Researcher: The target is a winged helix-turn-helix domain-containing protein from Moraxella.

Target sequence: MTQNQQILDYLMAGNTITPLEALERFGCFSLAARVYELKNTHGKPIQSKLIELPNGKRCAQYWLDRDYIAITSLKDQMGVNGVKSV

Starting nanobody, numbered sequentially along the chain: QVQLQESGGGLVQAGGSLRLSCTTSGRTSAISALSWFRQAPGEEREFVGAIFLSIDFTYYADSVKGRFTISRDNAKNTFYLQMNSLKTEDTAVYYCAAIVYEDPDDANSAVAYWGQGTQVTVSS

Co-folded model of the target and the binder:
């Protein structure tokens, strides 16, 4: 499983992610690069804001738009409901 | 409560174009996203595309990218699916679905309201 897919799965669960979390969870040293690829190559509507850390530094926090998560869940429900052999 | 009614379906030749409408009523201001699904005979409903109203973003299934476009007319409470370069495999009943959050503060409270569907038949 790629880092892009690991990060995407984490965001699909409704989580937010910061660079430190990406490093700790997935060994990802450049979250900004993975987010750029997910947004621009794979078309994922990832949102972001700057947050302030306890040390006064700022970092990005990322998440998926909640409508995208809801629509994707609906897609998955249609597949489950209609494929009895699965 | 949100009600949806699809229209604009019909018979069209392969390579042709058709525009479907999804007219919404009731609590239309509560709609957060609108999507199109389709179901061919003997198949499951499959995702076609969606428009996310808060971020003005559209998203399409790979099978229809570049051929289908979702748009809206707020004055008419209507969403559109413009279908170009139609293929016989696009033949299906097309449904619109509206996403509403029962609790606006809870992203997990999303529910879908569905229309009745409109038939699109693409002949070779």

All structures and binding outcomes here are computed, and none has been measured.

Is the F52P mutant predicted to bind more strongly or more weakly than the starting template?

Modeller: More weakly. The binder's Phe52, in CDR2, rests against target Asp67, Tyr68 and Ile71. Proline reaches only Asp67, and a new hydrogen bond to that residue from binder Ser54 does not compensate. Proline's constrained backbone may suit this loop poorly.

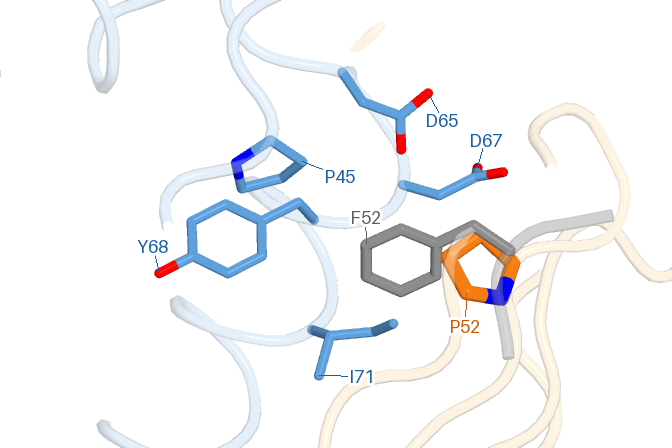
F52P near target Asp67, Tyr68 and Ile71, with the old side chain gray, the new one orange and target residues blue. Only one of the repeated predictions is pictured each time, with dashes for its possible hydrogen bonds; some don't hold up in repeat predictions, and the text doesn't count them.

Researcher: Does Y101K reduce the binder's hold?

Modeller: Yes, the predicted hold falls sharply. In CDR3, Tyr101 lies against target Arg66 and hydrogen-bonds to the backbone of Arg66 and Asp67 and to the Asp67 side chain. With lysine, no reliable binding arrangement emerges, suggesting that a flexible, charged chain cannot stand in for the ring.

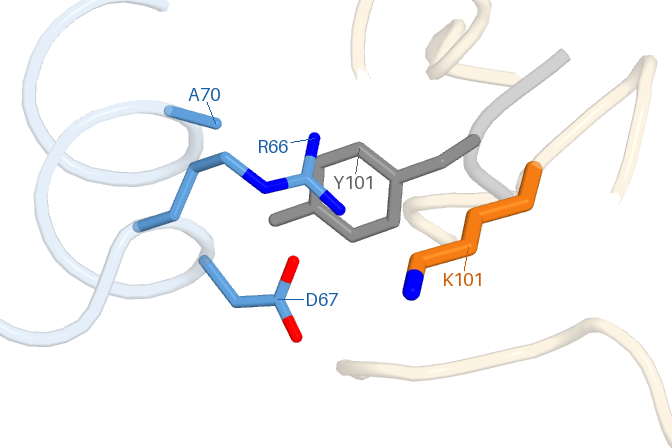
Y101K beside target Arg66, Asp67 and Ala70.

Researcher: Is A50N likely to harm binding?

Modeller: Yes, severe harm is predicted. The binder's Ala50, in CDR2, touches target Ile71, and with asparagine the complex becomes uncertain. A polar amide may be costly to bury against that hydrophobic side chain.

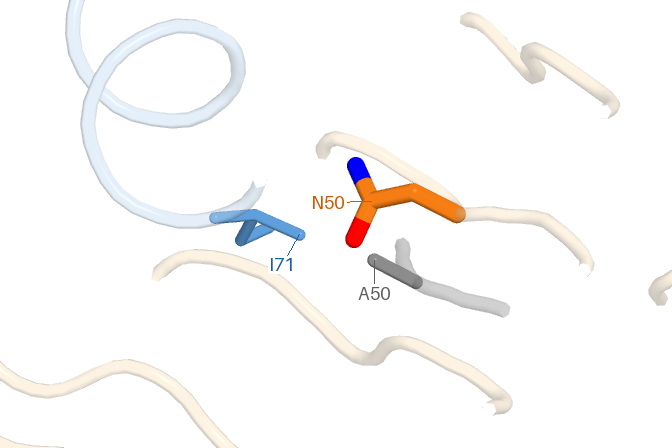
A50N beside target Ile71.

Researcher: Does Y59R damage the interface?

Modeller: Yes, predicted binding suffers. At this CDR2 position, arginine keeps tyrosine's contact with target Tyr68 and adds a hydrogen bond to the backbone of target Gly43. Other contacts appear too, but binder Phe37 and Trp114 both lose target Met78, which may outweigh the gains.

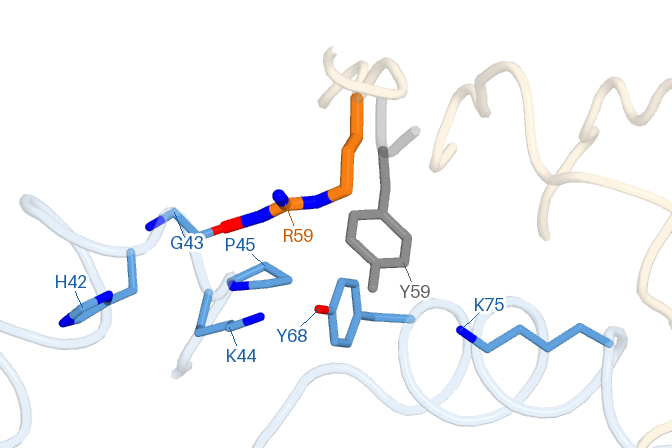
Y59R near target Gly43, Tyr68 and Lys75.

Researcher: Could Y101T give a tighter hold?

Modeller: No, a far looser one is expected, and the binder cannot be placed with confidence. Threonine has a hydroxyl, but is probably too short to reproduce tyrosine's bonds to target Arg66 and Asp67.

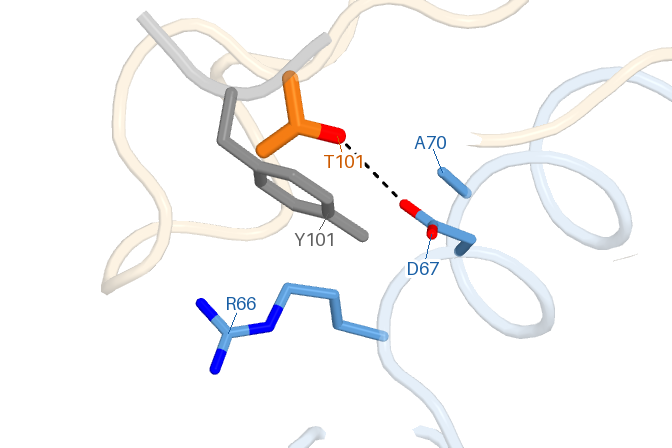
Y101T beside target Arg66, Asp67 and Ala70.

Researcher: Is I55T+Y59I stronger or weaker than the template?

Modeller: Weaker, by prediction. In CDR2, Ile55 touches target Asp65, whereas threonine finds no lasting partner. The binder's Ile59 still meets target Tyr68. The lost packing could explain the decline, but neither replacement is tested alone.

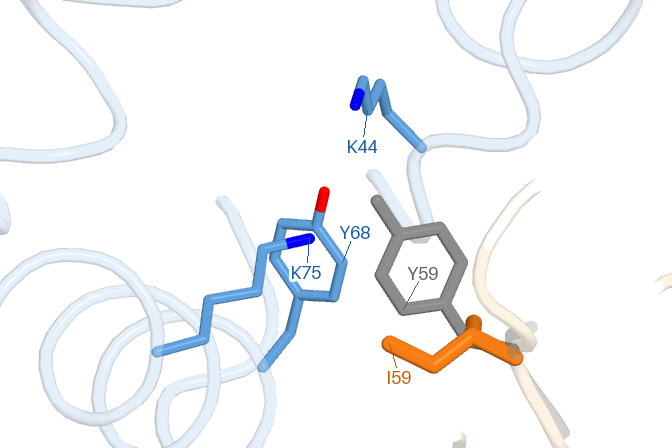
Y59I near target Lys44, Tyr68 and Lys75.

Researcher: Does F52R loosen the hold?

Modeller: Yes, the modelled hold is much looser. Phenylalanine's packing gives way to an uncertain complex. Although target Asp65 and Asp67 offer negative charge nearby, a long, charged arginine may fit badly beside target Tyr68 and Ile71.

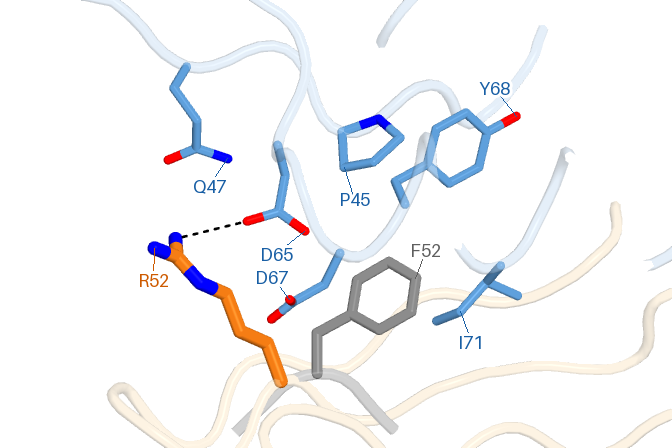
F52R near target Asp65, Asp67, Tyr68 and Ile71.

Researcher: Is Y101N likely to be harmful?

Modeller: Yes, very harmful in the prediction, which finds no dependable binding mode. Asparagine can form hydrogen bonds, but presumably lacks the reach and broad surface that tyrosine offers target Arg66 and Asp67.

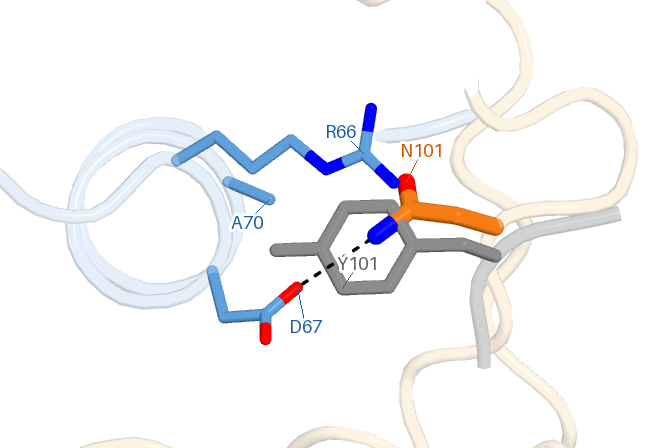
Y101N beside target Arg66, Asp67 and Ala70.

Researcher: Does Y101S impair the interface?

Modeller: Yes, computed binding suffers badly, and the binder's placement is again doubtful. As with threonine, a hydroxyl without the ring seems insufficient beside target Arg66 and Asp67.

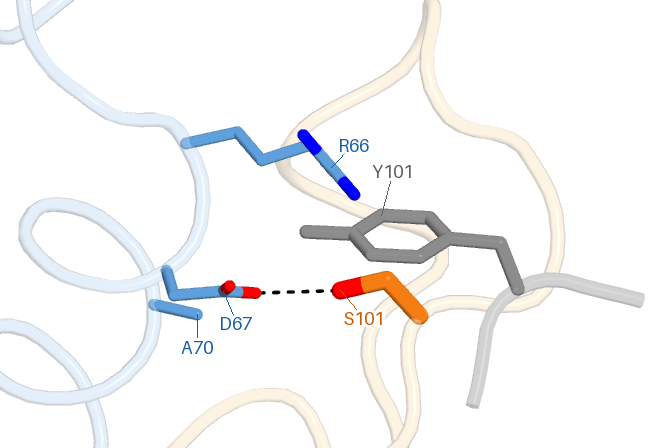
Y101S beside target Arg66, Asp67 and Ala70.

Researcher: Could Y101W+A110L tighten the hold?

Modeller: No, the predicted hold is looser. The binder's Trp101 touches target Arg66 and Ala70 and hydrogen-bonds to Asp67, but lacks tyrosine's backbone bonds. Also in CDR3, Leu110 settles against target Ala70, which alanine only grazes. Meanwhile binder Phe37 loses target Met78, and binder Ala107 loses target Arg66. An aromatic ring seems to preserve a defined complex, though either enlarged side chain could cause the decline.

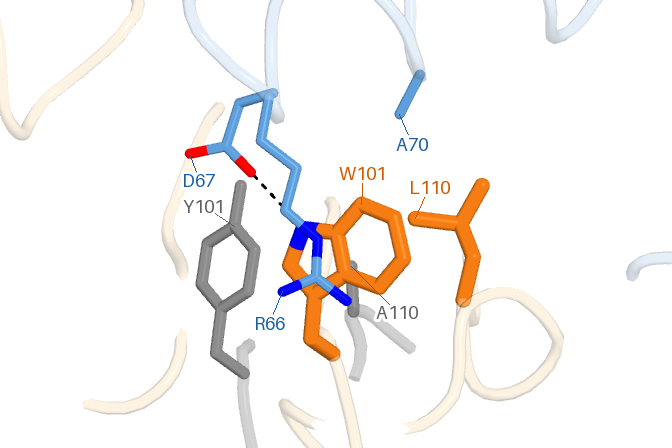
Y101W+A110L near target Arg66, Asp67 and Ala70.

Researcher: Is A50M+Y101F a stronger or weaker binder?

Modeller: Neither, it is predicted to be about on par, so the template stays. The binder's Met50 keeps alanine's contact with target Ile71, while Phe101 trades tyrosine's hydrogen bonds for packing against target Asp67, Ala70 and Ile71. The binder shifts, gaining CDR2 contacts as its Phe37 leaves target Leu74 and Lys75. In this pairing, the ring appears to matter more than the hydroxyl.

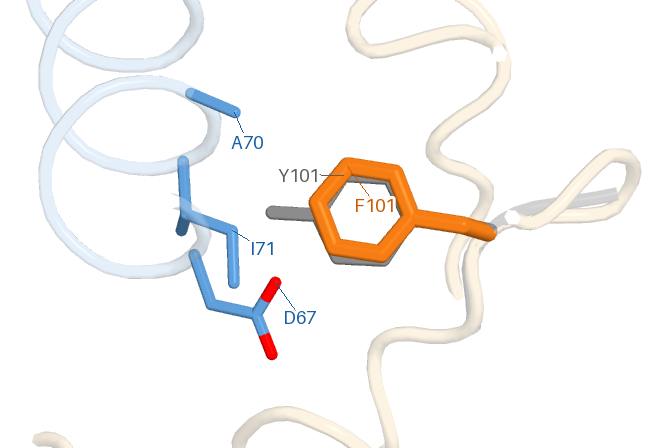
Y101F near target Asp67, Ala70 and Ile71, with the old binder laid onto the new pose.

Researcher: Does A50V+Y101E reduce the hold?

Modeller: Yes, the expected hold drops steeply, and neither new residue can be placed reliably. Glutamate removes the ring and brings negative charge near target Asp67, which might be enough. Valine's own effect beside target Ile71 cannot be separated out.

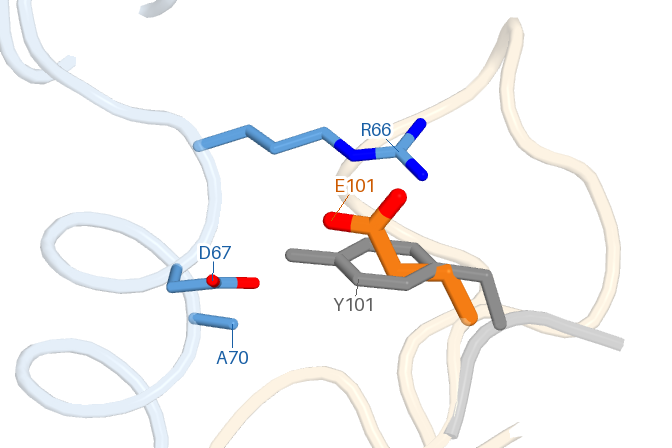
Y101E laid onto the earlier pose, near target Arg66, Asp67 and Ala70.

Researcher: Is A50M+A112Y likely to hurt binding?

Modeller: Yes, a large loss is predicted, with no convincing complex. The template's Ala112, in CDR3, sits against target Leu74, where tyrosine may be too bulky. Methionine at binder position 50 is tolerated alongside Y101F, which casts suspicion on A112Y without isolating it.

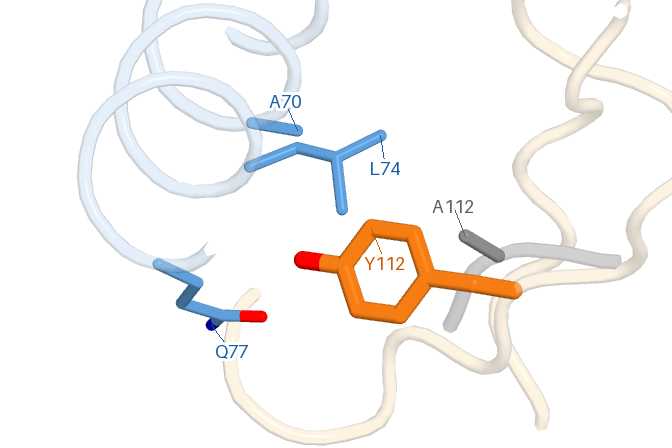
A112Y laid onto the earlier pose, near target Ala70, Leu74 and Gln77.

Researcher: Does F52W+A112I damage the interface?

Modeller: Yes, modelled binding suffers greatly, and the arrangement is unresolved. Both replacements enlarge side chains that already touch the target helix, binder Phe52 around target Tyr68 and binder Ala112 at target Leu74. Crowding at either site is plausible.

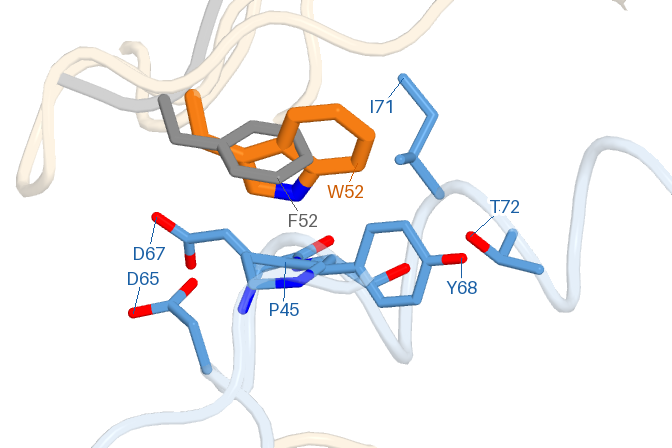
F52W near target Asp67, Tyr68 and Ile71.

Researcher: Could F52W+A107E give a firmer hold?

Modeller: No, the predicted hold is far looser. In CDR3, Ala107 touches target Arg66, so glutamate could in principle form a salt bridge, yet no trustworthy complex appears. Both mutants containing F52W fare badly, hinting that tryptophan is too large there, though each has a second replacement.

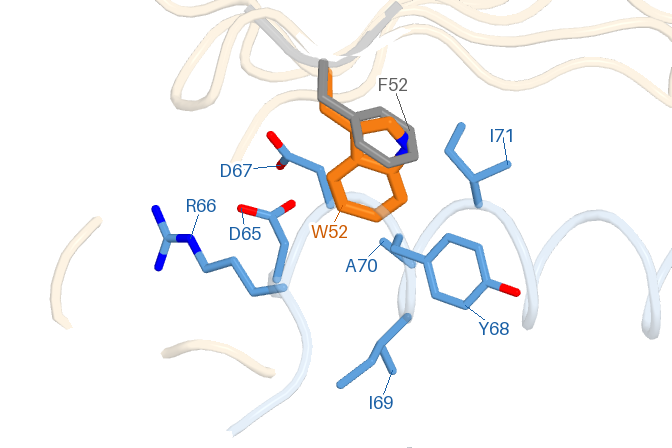
F52W laid onto the earlier pose, near target Asp67, Tyr68 and Ile71.

Researcher: Is Y59L stronger or weaker than the template?

Modeller: Stronger in the prediction, and it becomes the template. Leucine meets target Tyr68 as tyrosine does, so the contacts do not explain the gain. A compact hydrophobic side chain of this shape may simply fit better.

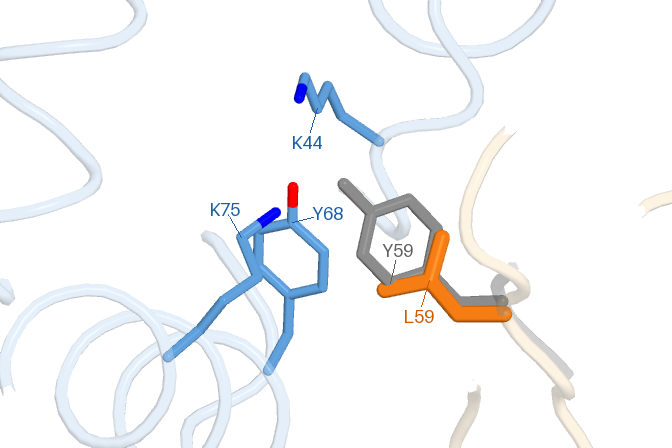
Y59L near target Lys44, Tyr68 and Lys75.

Researcher: Does A107S reduce this template's hold?

Modeller: No, the computed hold is about the same, and the replacement is not kept. Serine retains alanine's packing against target Arg66 and adds a hydrogen bond to it. Binder Tyr113 and Trp114 also reach target Val86 and Ser85, respectively. The new bonds may do little more than replace bonds to water.

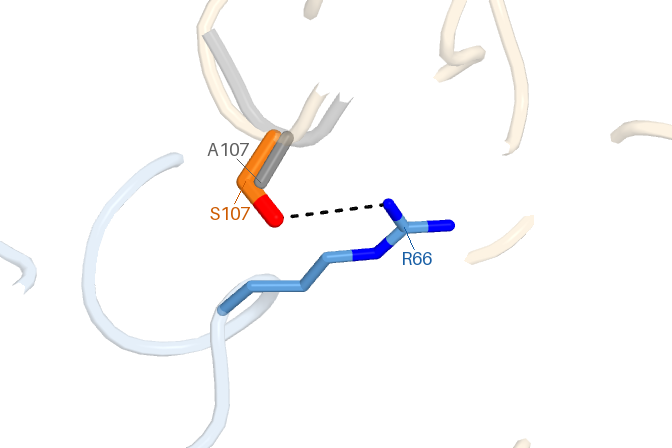
A107S beside target Arg66.

Researcher: Is F52A+N108G likely to be harmful?

Modeller: No, it is predicted to help, and both replacements join Y59L in the template. The binder's Ala52 keeps target Asp67 but gives up Tyr68 and Ile71. Binder Ser54 gains a hydrogen bond to target Asp65, and binder Ile99 reaches target Ala70 and Leu74, although the binder's Ser32, Ala33 and Phe47 lose contacts.

Position 108, in CDR3, has no lasting target contact before or after. Alanine may let CDR2 settle without proline's constraint, or glycine may relax CDR3, but neither can be credited alone.

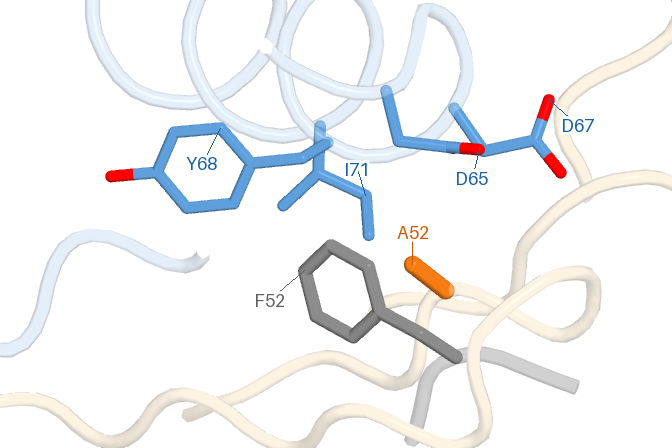
F52A near target Asp65, Asp67, Tyr68 and Ile71.

Researcher: Could I99P tighten the hold?

Modeller: Yes, a tighter hold is predicted, and it is carried forward. In CDR3, Ile99 touches target Ala70, Ile71 and Leu74, while proline keeps only Ala70. Binder Ser32 regains its hydrogen bond to target Asp67 as binder Ser54 loses its own. Binder Ala33 moves from target Ile71 to Asp67, and binder Leu59 meets target Lys75. Proline may stiffen this loop in a favorable shape.

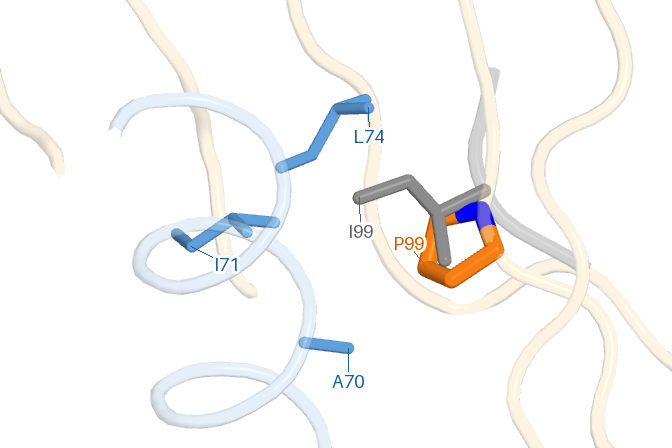
I99P near target Ala70, Ile71 and Leu74.

Researcher: Which design is best overall?

Modeller: The one carrying F52A+Y59L+I99P+N108G. It is predicted to bind far better than the start, with a confidently modelled interface.

Final sequence: QVQLQESGGGLVQAGGSLRLSCTTSGRTSAISALSWFRQAPGEEREFVGAIALSIDFTLYADSVKGRFTISRDNAKNTFYLQMNSLKTEDTAVYYCAAPVYEDPDDAGSAVAYWGQGTQVTVSS

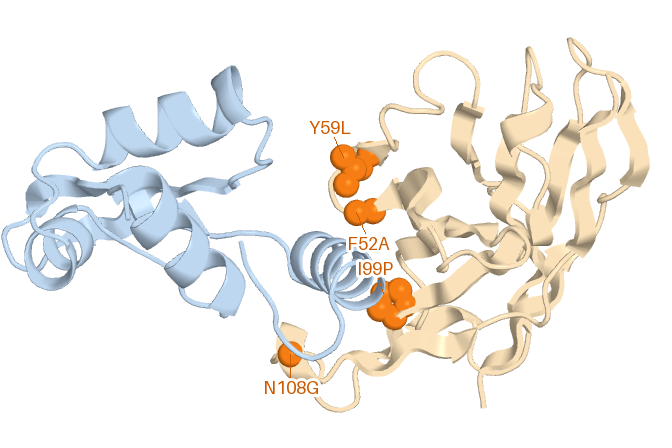
The final complex, with the target pale blue, the binder pale orange and side chains that differ from the start as orange spheres.

Researcher: What does this target want from a binder?

Modeller: The predictions favor covering the target's helical face from Arg66 to Met78. At its polar end, binder Ser32 and Tyr101 hydrogen-bond to target Asp67, binder Ser54 to target Asp65, and the backbone of binder Pro104 to target Arg66. Nearby, binder Ile55 and Phe57 cover target Pro45. Farther along, packing takes over: binder Ala50 meets target Ile71, while binder Ala112 and framework Phe37, Arg45, Phe47 and Trp114 together cover target Leu74, Lys75 and Met78.

On the binder, the predictions favor an aromatic ring at 101, either tyrosine or, alongside Met50, phenylalanine. They also favor leucine at 59, proline at 99, and alanine at 52 paired with glycine at 108. They argue against nonaromatic polar or charged residues at 101, asparagine at 50, arginine at 52 or 59, and proline at 52. Extra bulk at 52 or 112 also looks unfavorable, though that evidence comes from paired replacements. An added hydrogen bond does not by itself ensure better predicted binding.